Editing a minibinder against an AbrB family regulator

The binder covers a patch where helix, strand and loop meet on an AbrB family transcriptional regulator from Nitrososphaerota. Two tyrosines, a cysteine and a methionine offer surface to pack against, while lysines and a serine offer polar partners.

The target, possibly one domain of the full protein: MEFVKQLSKSESKYKYIGLPKNIREENFPEKDELFDVKFKTKNYKMKVNNKNCIMLTPLYEIHIFEEGEILKIKSSKKGFEFSVE

The starting binder, 92 residues long: HIYAEALKNAPPANKAIILEDIEILKEDLEEAIRNGEDGDNIDLLIELMEEPHKDNEDLKKLVATFKYFRKNSKTLEEFLEKVKALKKKVSQ

Folding the sequences together gives this model.
């Protein structure tokens, strides 16, 4: 699976990414279930929350997401890989 | 709603933040309506506004106003119209 989204002002200001229903339901673990995310050189534990969004807050440790940036999410054998641009 | 006048009269620094958050919510509502989405992203946005605003009485009133409008709107379109009206009142 590959999902690509351009971040909105709300997503960048409040540090989350919204998922379309079909992408969320078909590709991600159940709500609040942790999964592995590789982002740049680091690995994180993340989840889809009870509002069906992923909080990006942990990733801000090494990258500040801005409005209009393109976030890419790929499935891997062990979890997910997030990347920008 | 009971806070609209208080939001209009907030100090300039708080009023700038109020107008920015109103615009952000308005834009997210327009996008959700355009894409035929439900309100999950909108509900998250309102929830996320609480923590940054917890220590500012004017901004807490803003979040309370958004929650009231959300609860009292049957559709996202109704909610958007209330948010637009609030923007107009605060901008006077």
């Amino acid at each position: 699976m590959e999902f690509v989204k351009q971040l909105s002002k709300s997503e960048s200001k409040y540090k989350y990414i919204g998922l379309p229903k079909n992408i969320r339901e078909e590709n991600f673990p159940e709500k609040d279930e942790l999964f592995d995310v590789k982002f740049k050189t680091k690995n994180y534990k993340m989840k889809v929350n009870n509002k069906n969004c992923i909080m990006l807050t942990p990733l801000y440790e090494i990258h500040i997401f801005e409005e209009g940036e393109i976030l890419k999410i790929k499935s891997s054998k062990k979890g997910f890989e997030f990347s920008v641009e | 709603h009971i806070y609209a006048e208080a939001l209009k009269n907030a100090p300039p620094a708080n009023k700038a933040i109020i107008l920015e958050d109103i615009e952000i919510l308005k834009e997210d509502l327009e996008e959700a309506i355009r894409n035929g989405e439900d309100g999950d992203n909108i509900d998250l946005l309102i929830e996320l506004m609480e923590e940054p605003h917890k220590d500012n009485e004017d901004l807490k009133k803003l979040v309370a106003t958004f929650k009231y409008f959300r609860k009292n709107s049957k559709t996202l379109e109704e909610f958007l119209e209330k948010v637009k009206a609030l923007k107009k009142k605060v901008s006077q």

Binder helix 2 lies against target Lys9, Ser10 and Lys13 and reaches Tyr14 and Tyr16. Binder helix 3 covers both tyrosines, along with target Lys51, Cys53 and Met55. All structures and binding changes here are computed, and none is measured. Each mutant is made from the best design so far, called the parent, and compared with it.

1. In which direction does P52K push binding? Prediction: Nowhere; it stays about where it is. Binder Pro52 sits in a loop and only grazes target Tyr14. Lysine packs against that ring but also brings its positive charge near target Lys13, so a packing gain and a repulsion may cancel. The parent keeps proline.

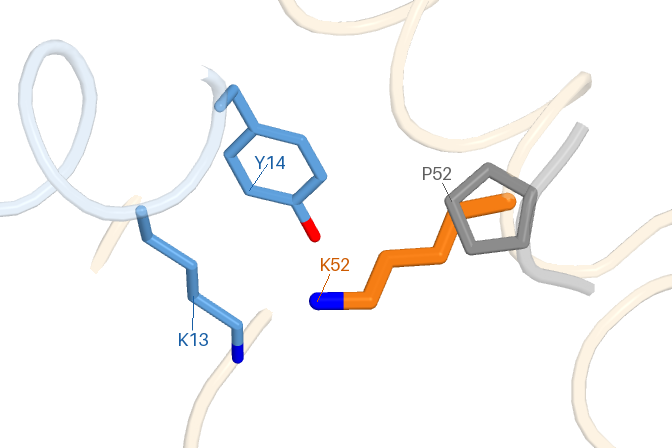
P52K beside target Lys13 and Tyr14, with the old side chain in gray, the new one in orange and target residues in blue. Throughout, dashed lines are the polar contacts of just the one model drawn; the description keeps to bonds found in a majority of the models.

2. Does the L45E mutant bind more tightly or more loosely than the parent? Prediction: Far more loosely. Leu45, on binder helix 3, rests against target Ser10 and Tyr14. With glutamate, the binder cannot be placed reliably on the target, so there are no new contacts to read. A likely cause is the cost of stripping water from a charged group to fit it into a leucine's place. Leu45 stays.

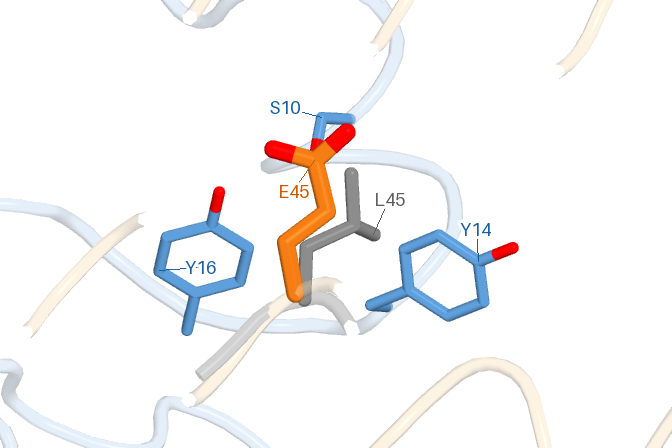
L45E with target Ser10, Tyr14 and Tyr16.

3. Should we welcome D28T or worry about it? Prediction: Worry, since binding is expected to weaken. Asp28, on binder helix 2, hydrogen-bonds to target Ser10 and Tyr16, whereas threonine hardly reaches either. A carboxylate can accept hydrogen bonds through two oxygens, and threonine's single hydroxyl, held closer to the backbone, probably cannot span the same partners. The edit is dropped.

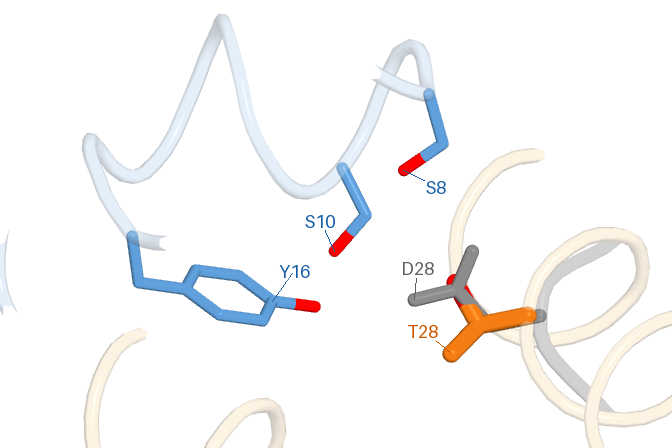
D28T with target Ser8, Ser10 and Tyr16.

4. If the binder carries D21E, does its binding get stronger? Prediction: Yes, much stronger. Asp21, on binder helix 2, forms a salt bridge with target Lys13 and a hydrogen bond with Tyr14, and glutamate does the same. The partners alone therefore do not explain the gain, though the extra methylene may let the carboxylate meet them with less strain. This mutant becomes the parent.

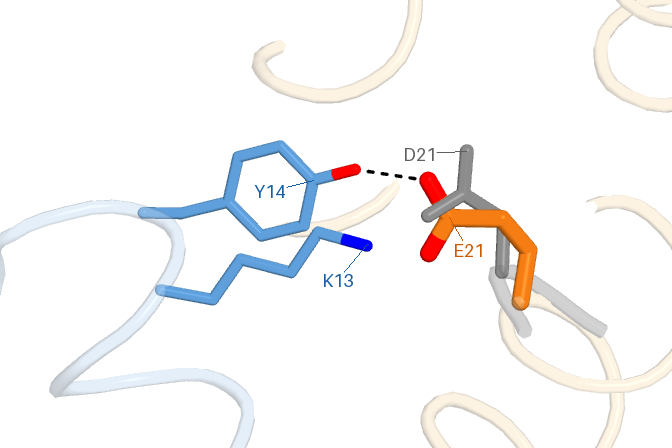
D21E with target Lys13 and Tyr14.

5. Does D40A leave the binder holding the target any differently? Prediction: Yes, more strongly. Asp40, on binder helix 3, leans on target Lys51 and hydrogen-bonds to Asn52. Alanine keeps only the Lys51 contact. Nearby, binder Glu37 gains packing against target Pro20 and a hydrogen bond to the Lys21 backbone, and binder Asn41 meets target Gly18. Perhaps partly burying the aspartate costs more than its hydrogen bond repays. D40A is carried forward with D21E.

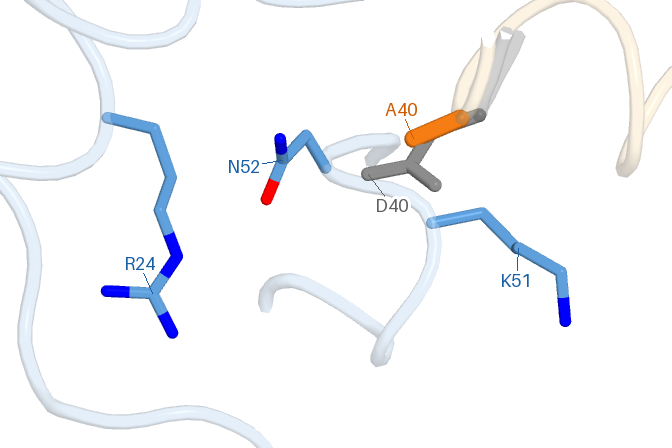
D40A with target Arg24, Lys51 and Asn52.

6. Which way does L45G move binding? Prediction: Sharply downward. Glycine removes the side chain that binder Leu45 lays against target Ser10 and Tyr14, and no trustworthy arrangement of the complex emerges. Glycine also tends to loosen helices. Since both a charged side chain and an absent one fare badly, this position seems to need leucine's nonpolar bulk. The parent is unchanged.

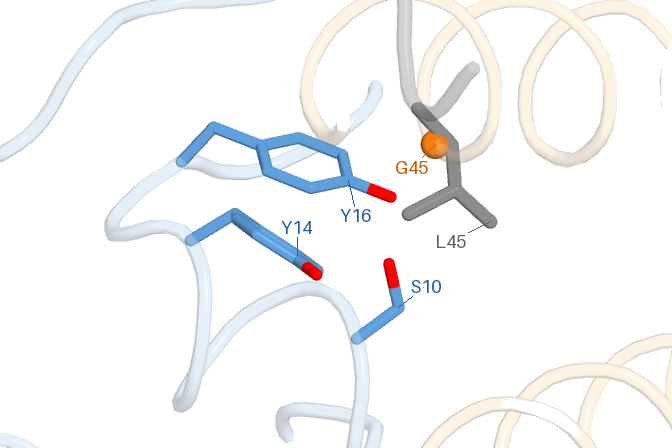
L45G with target Ser10, Tyr14 and Tyr16.

7. Is binding tighter or looser with L48F? Prediction: Much looser. Leu48, on binder helix 3, nestles among target Tyr14, Tyr16 and Met55. Phenylalanine is also hydrophobic, but its rigid ring may not fit a space that suits a branched side chain. The mutant's placement on the target is too uncertain to confirm this. Leucine is retained.

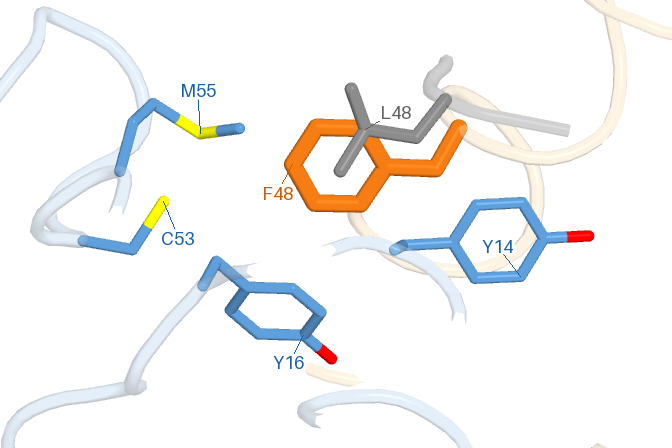
L48F with target Tyr14, Tyr16, Cys53 and Met55.

8. Is E37K grounds for hope or for concern? Prediction: Concern, as computed binding falls steeply. Glu37, in a binder loop, touches target Pro20 and hydrogen-bonds to the backbone of Lys21. Lysine gives up both contacts and lands near target Lys5, while binder Asn41 parts from target Gly18. Repulsion between the two lysines is a plausible contributor. The parent keeps Glu37.

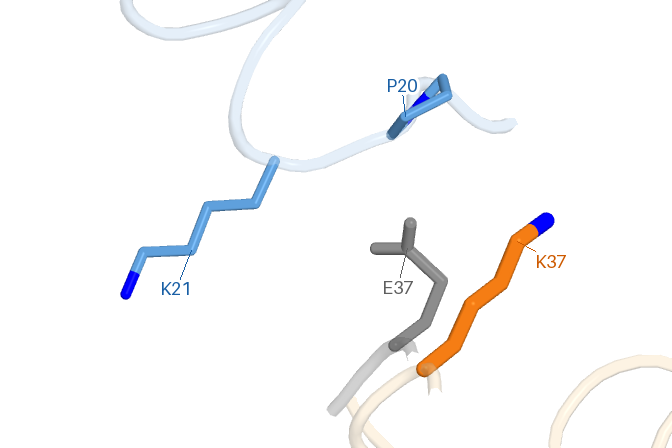
E37K with target Pro20 and Lys21.

9. With L44P in place, does binding strengthen? Prediction: No, it weakens greatly. Leu44, on binder helix 3, covers target Tyr16, Lys51 and Cys53, and proline loses Lys51. Binder Asp28 also loses its bond to target Tyr16, and binder Glu37 leaves target Pro20 and Lys21. New links form from binder Glu27 to target Lys9 and from binder Asn41 to target Lys5 and Tyr16. Proline lacks the amide hydrogen a helix relies on, so this reshuffling suggests a distorted helix. The edit is discarded.

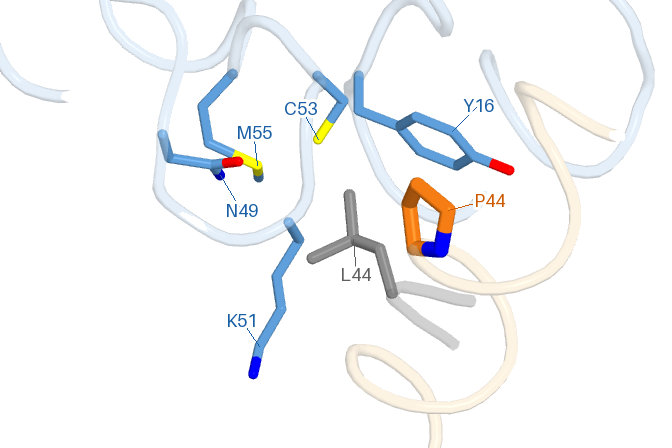
L44P with target Tyr16, Lys51, Cys53 and Met55.

10. Does A40L make any difference to binding? Prediction: No, essentially none. Leucine at binder position 40 rests on target Lys51 as alanine does. Binder Glu37 loses target Pro20 and Lys21, and binder Asn41 loses target Gly18, at no apparent net cost. This suggests that D40A helps mainly by removing aspartate, and that E37K suffers from more than lost contacts. Ala40 stays.

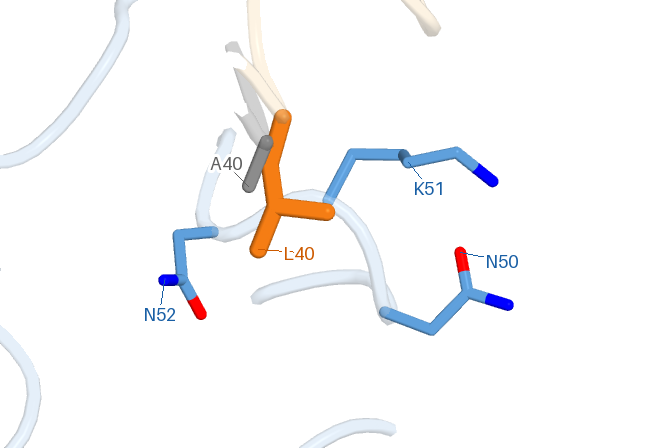
A40L with target Asn50, Lys51 and Asn52.

11. In which direction does L44F push binding? Prediction: Upward. Phenylalanine keeps the leucine's contacts with target Tyr16, Lys51 and Cys53 and extends to Met55. Binder Glu47 also gains a salt bridge with target Lys51. The broader packing and new ion pair seem to outweigh the hydrogen bonds lost between binder Asp28 and target Tyr16 and between binder Glu37 and the target's Lys21 backbone. The parent is now D21E/D40A/L44F.

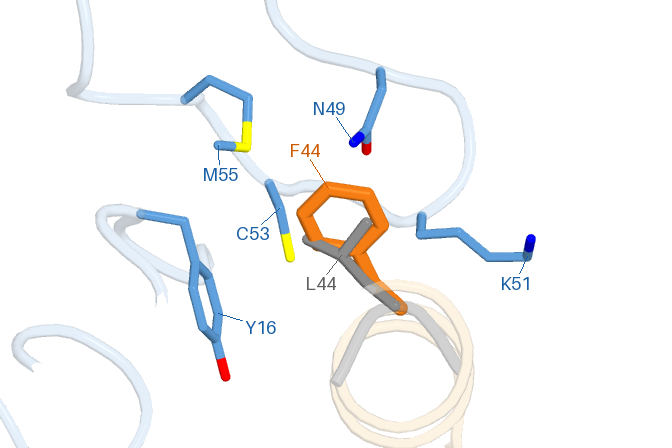
L44F with target Tyr16, Lys51, Cys53 and Met55.

12. Does the N41Y mutant hold the target more tightly or more loosely than the parent? Prediction: Far more loosely. Asn41, on binder helix 3, fits against target Gly18 and Cys53 and hydrogen-bonds to the Lys51 backbone. Tyrosine only brushes Lys51 and Cys53, and binder Asp43 loses its own contact with target Lys51. A larger residue making less contact suggests that the ring cannot enter the space. Asn41 is kept.

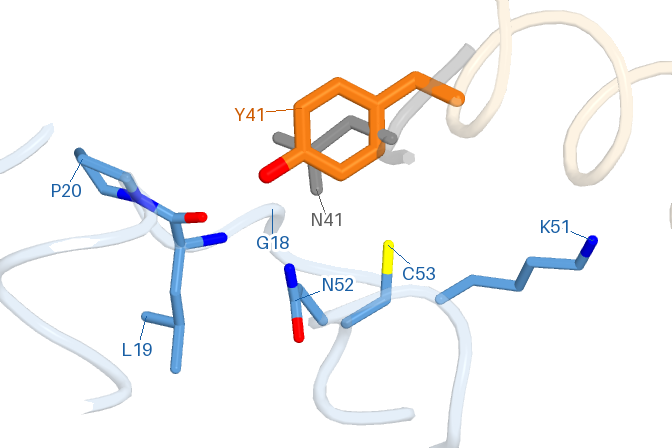
N41Y with target Gly18, Leu19, Pro20, Lys51, Asn52 and Cys53.

13. Should N41G please us or trouble us? Prediction: Trouble us, because modelled binding drops a long way. Glycine scarcely meets target Lys51 and Cys53, and the asparagine's hydrogen bond and its packing against target Gly18 are gone. Together with the tyrosine result, this points to a need for a compact polar side chain, although glycine may also destabilize the helix. The parent stands.

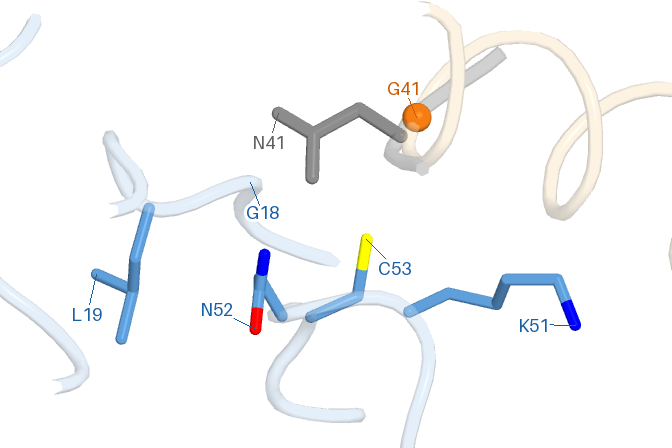
N41G with target Gly18, Leu19, Lys51, Asn52 and Cys53.

14. If the binder carries I24V, does it bind more strongly? Prediction: No, about the same. On binder helix 2, valine lies against target Lys9 and Ser10 just as isoleucine does, so the missing carbon seems dispensable. Elsewhere, binder Asp28 regains its bond to target Tyr16, binder Leu48 loses target Met55, and binder Glu27 nears the like charge of target Glu67. These shifts may offset one another. Ile24 remains.

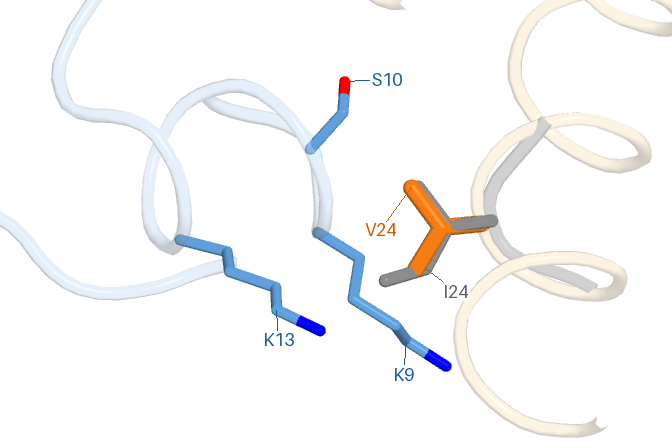
I24V with target Lys9, Ser10 and Lys13.

15. Does L48F alter binding in a parent that now has Phe44? Prediction: Yes, it becomes much weaker. Binder Leu48 contacts target Tyr14, Tyr16 and Met55, but the new ring misses Tyr16, while binder Phe44 picks up target Asn49. The edit fares badly beside either leucine or phenylalanine at position 44, which suggests that the ring's shape is ill suited to position 48 itself. Leu48 is kept.

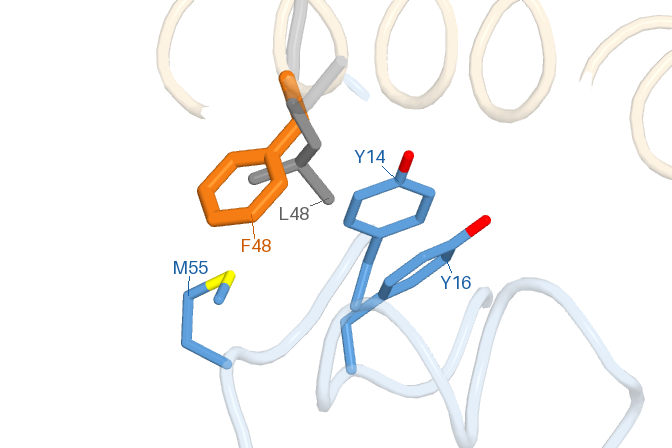
L48F with target Tyr14, Tyr16 and Met55.

16. Which way does E27S shift binding? Prediction: Neither way to speak of. Glu27, on binder helix 2, only skims target Lys9, and serine makes no lasting contact, so there is probably little to lose here. The salt bridge from binder Glu47 to target Lys51 also disappears, hinting that it contributes little. The edit is not adopted.

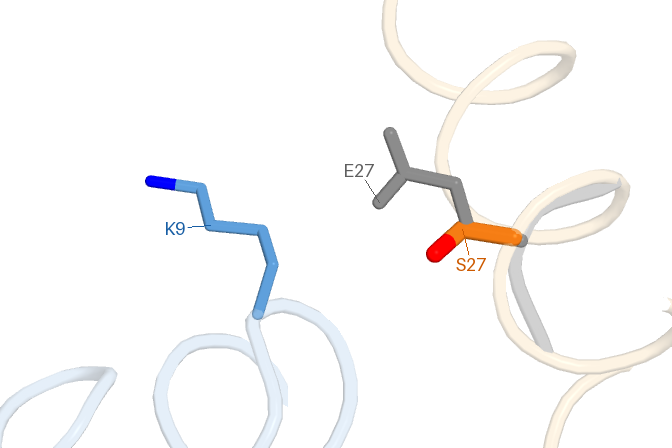
E27S with target Lys9.

17. Is the E20A mutant a tighter or a looser binder than the parent? Prediction: Neither; it binds about as well. Glu20, on binder helix 2, forms a salt bridge with target Lys13, while alanine has no consistent partner. The bridge may be redundant because binder Glu21 already pairs with the same lysine. The parent keeps Glu20.

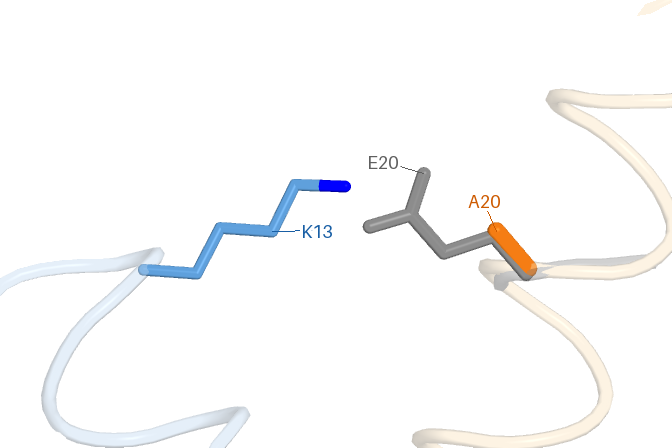
E20A with target Lys13.

The best design overall is D21E/D40A/L44F. It is predicted to bind far better than the starting binder, and its interface is modelled with confidence.

Its sequence: HIYAEALKNAPPANKAIILEEIEILKEDLEEAIRNGEDGANIDFLIELMEEPHKDNEDLKKLVATFKYFRKNSKTLEEFLEKVKALKKKVSQ

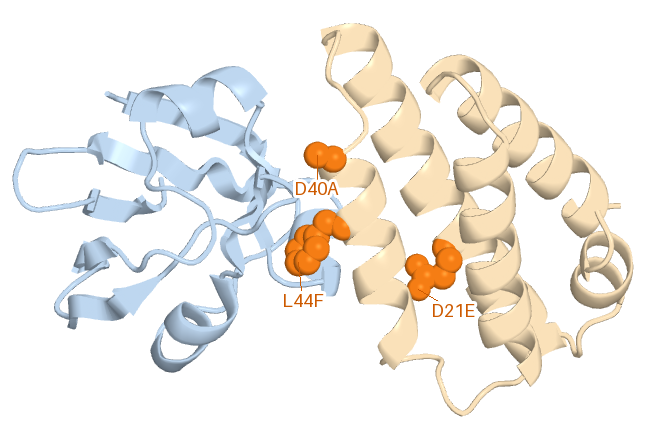
The final complex, with the target in pale blue, the binder in pale orange and the D21E/D40A/L44F side chains as orange spheres.

The predictions favor a hydrophobic face on binder helix 3, with each side chain matched in shape to its place. Phe44 spreads over target Tyr16, Lys51, Cys53 and Met55, Leu45 meets target Ser10 and Tyr14, and Leu48 fits against both tyrosines and Met55. An aromatic ring is preferred at position 44, but leucine at 48.

Around that face, they favor polar binder residues with suitable reach: glutamate at 21 for target Lys13 and Tyr14, aspartate at 28 for target Ser10, and asparagine at 41 for the backbone of target Lys51. Binder position 40 does better as alanine than as aspartate and also accepts leucine. Positions 20, 24 and 27 each tolerate the smaller residue tried.

The changes to avoid in the binder, on these predictions, are proline at 44, glutamate or glycine at 45, phenylalanine at 48, tyrosine or glycine at 41, threonine at 28, and lysine at 37, where it brings a positive charge close to target Lys5.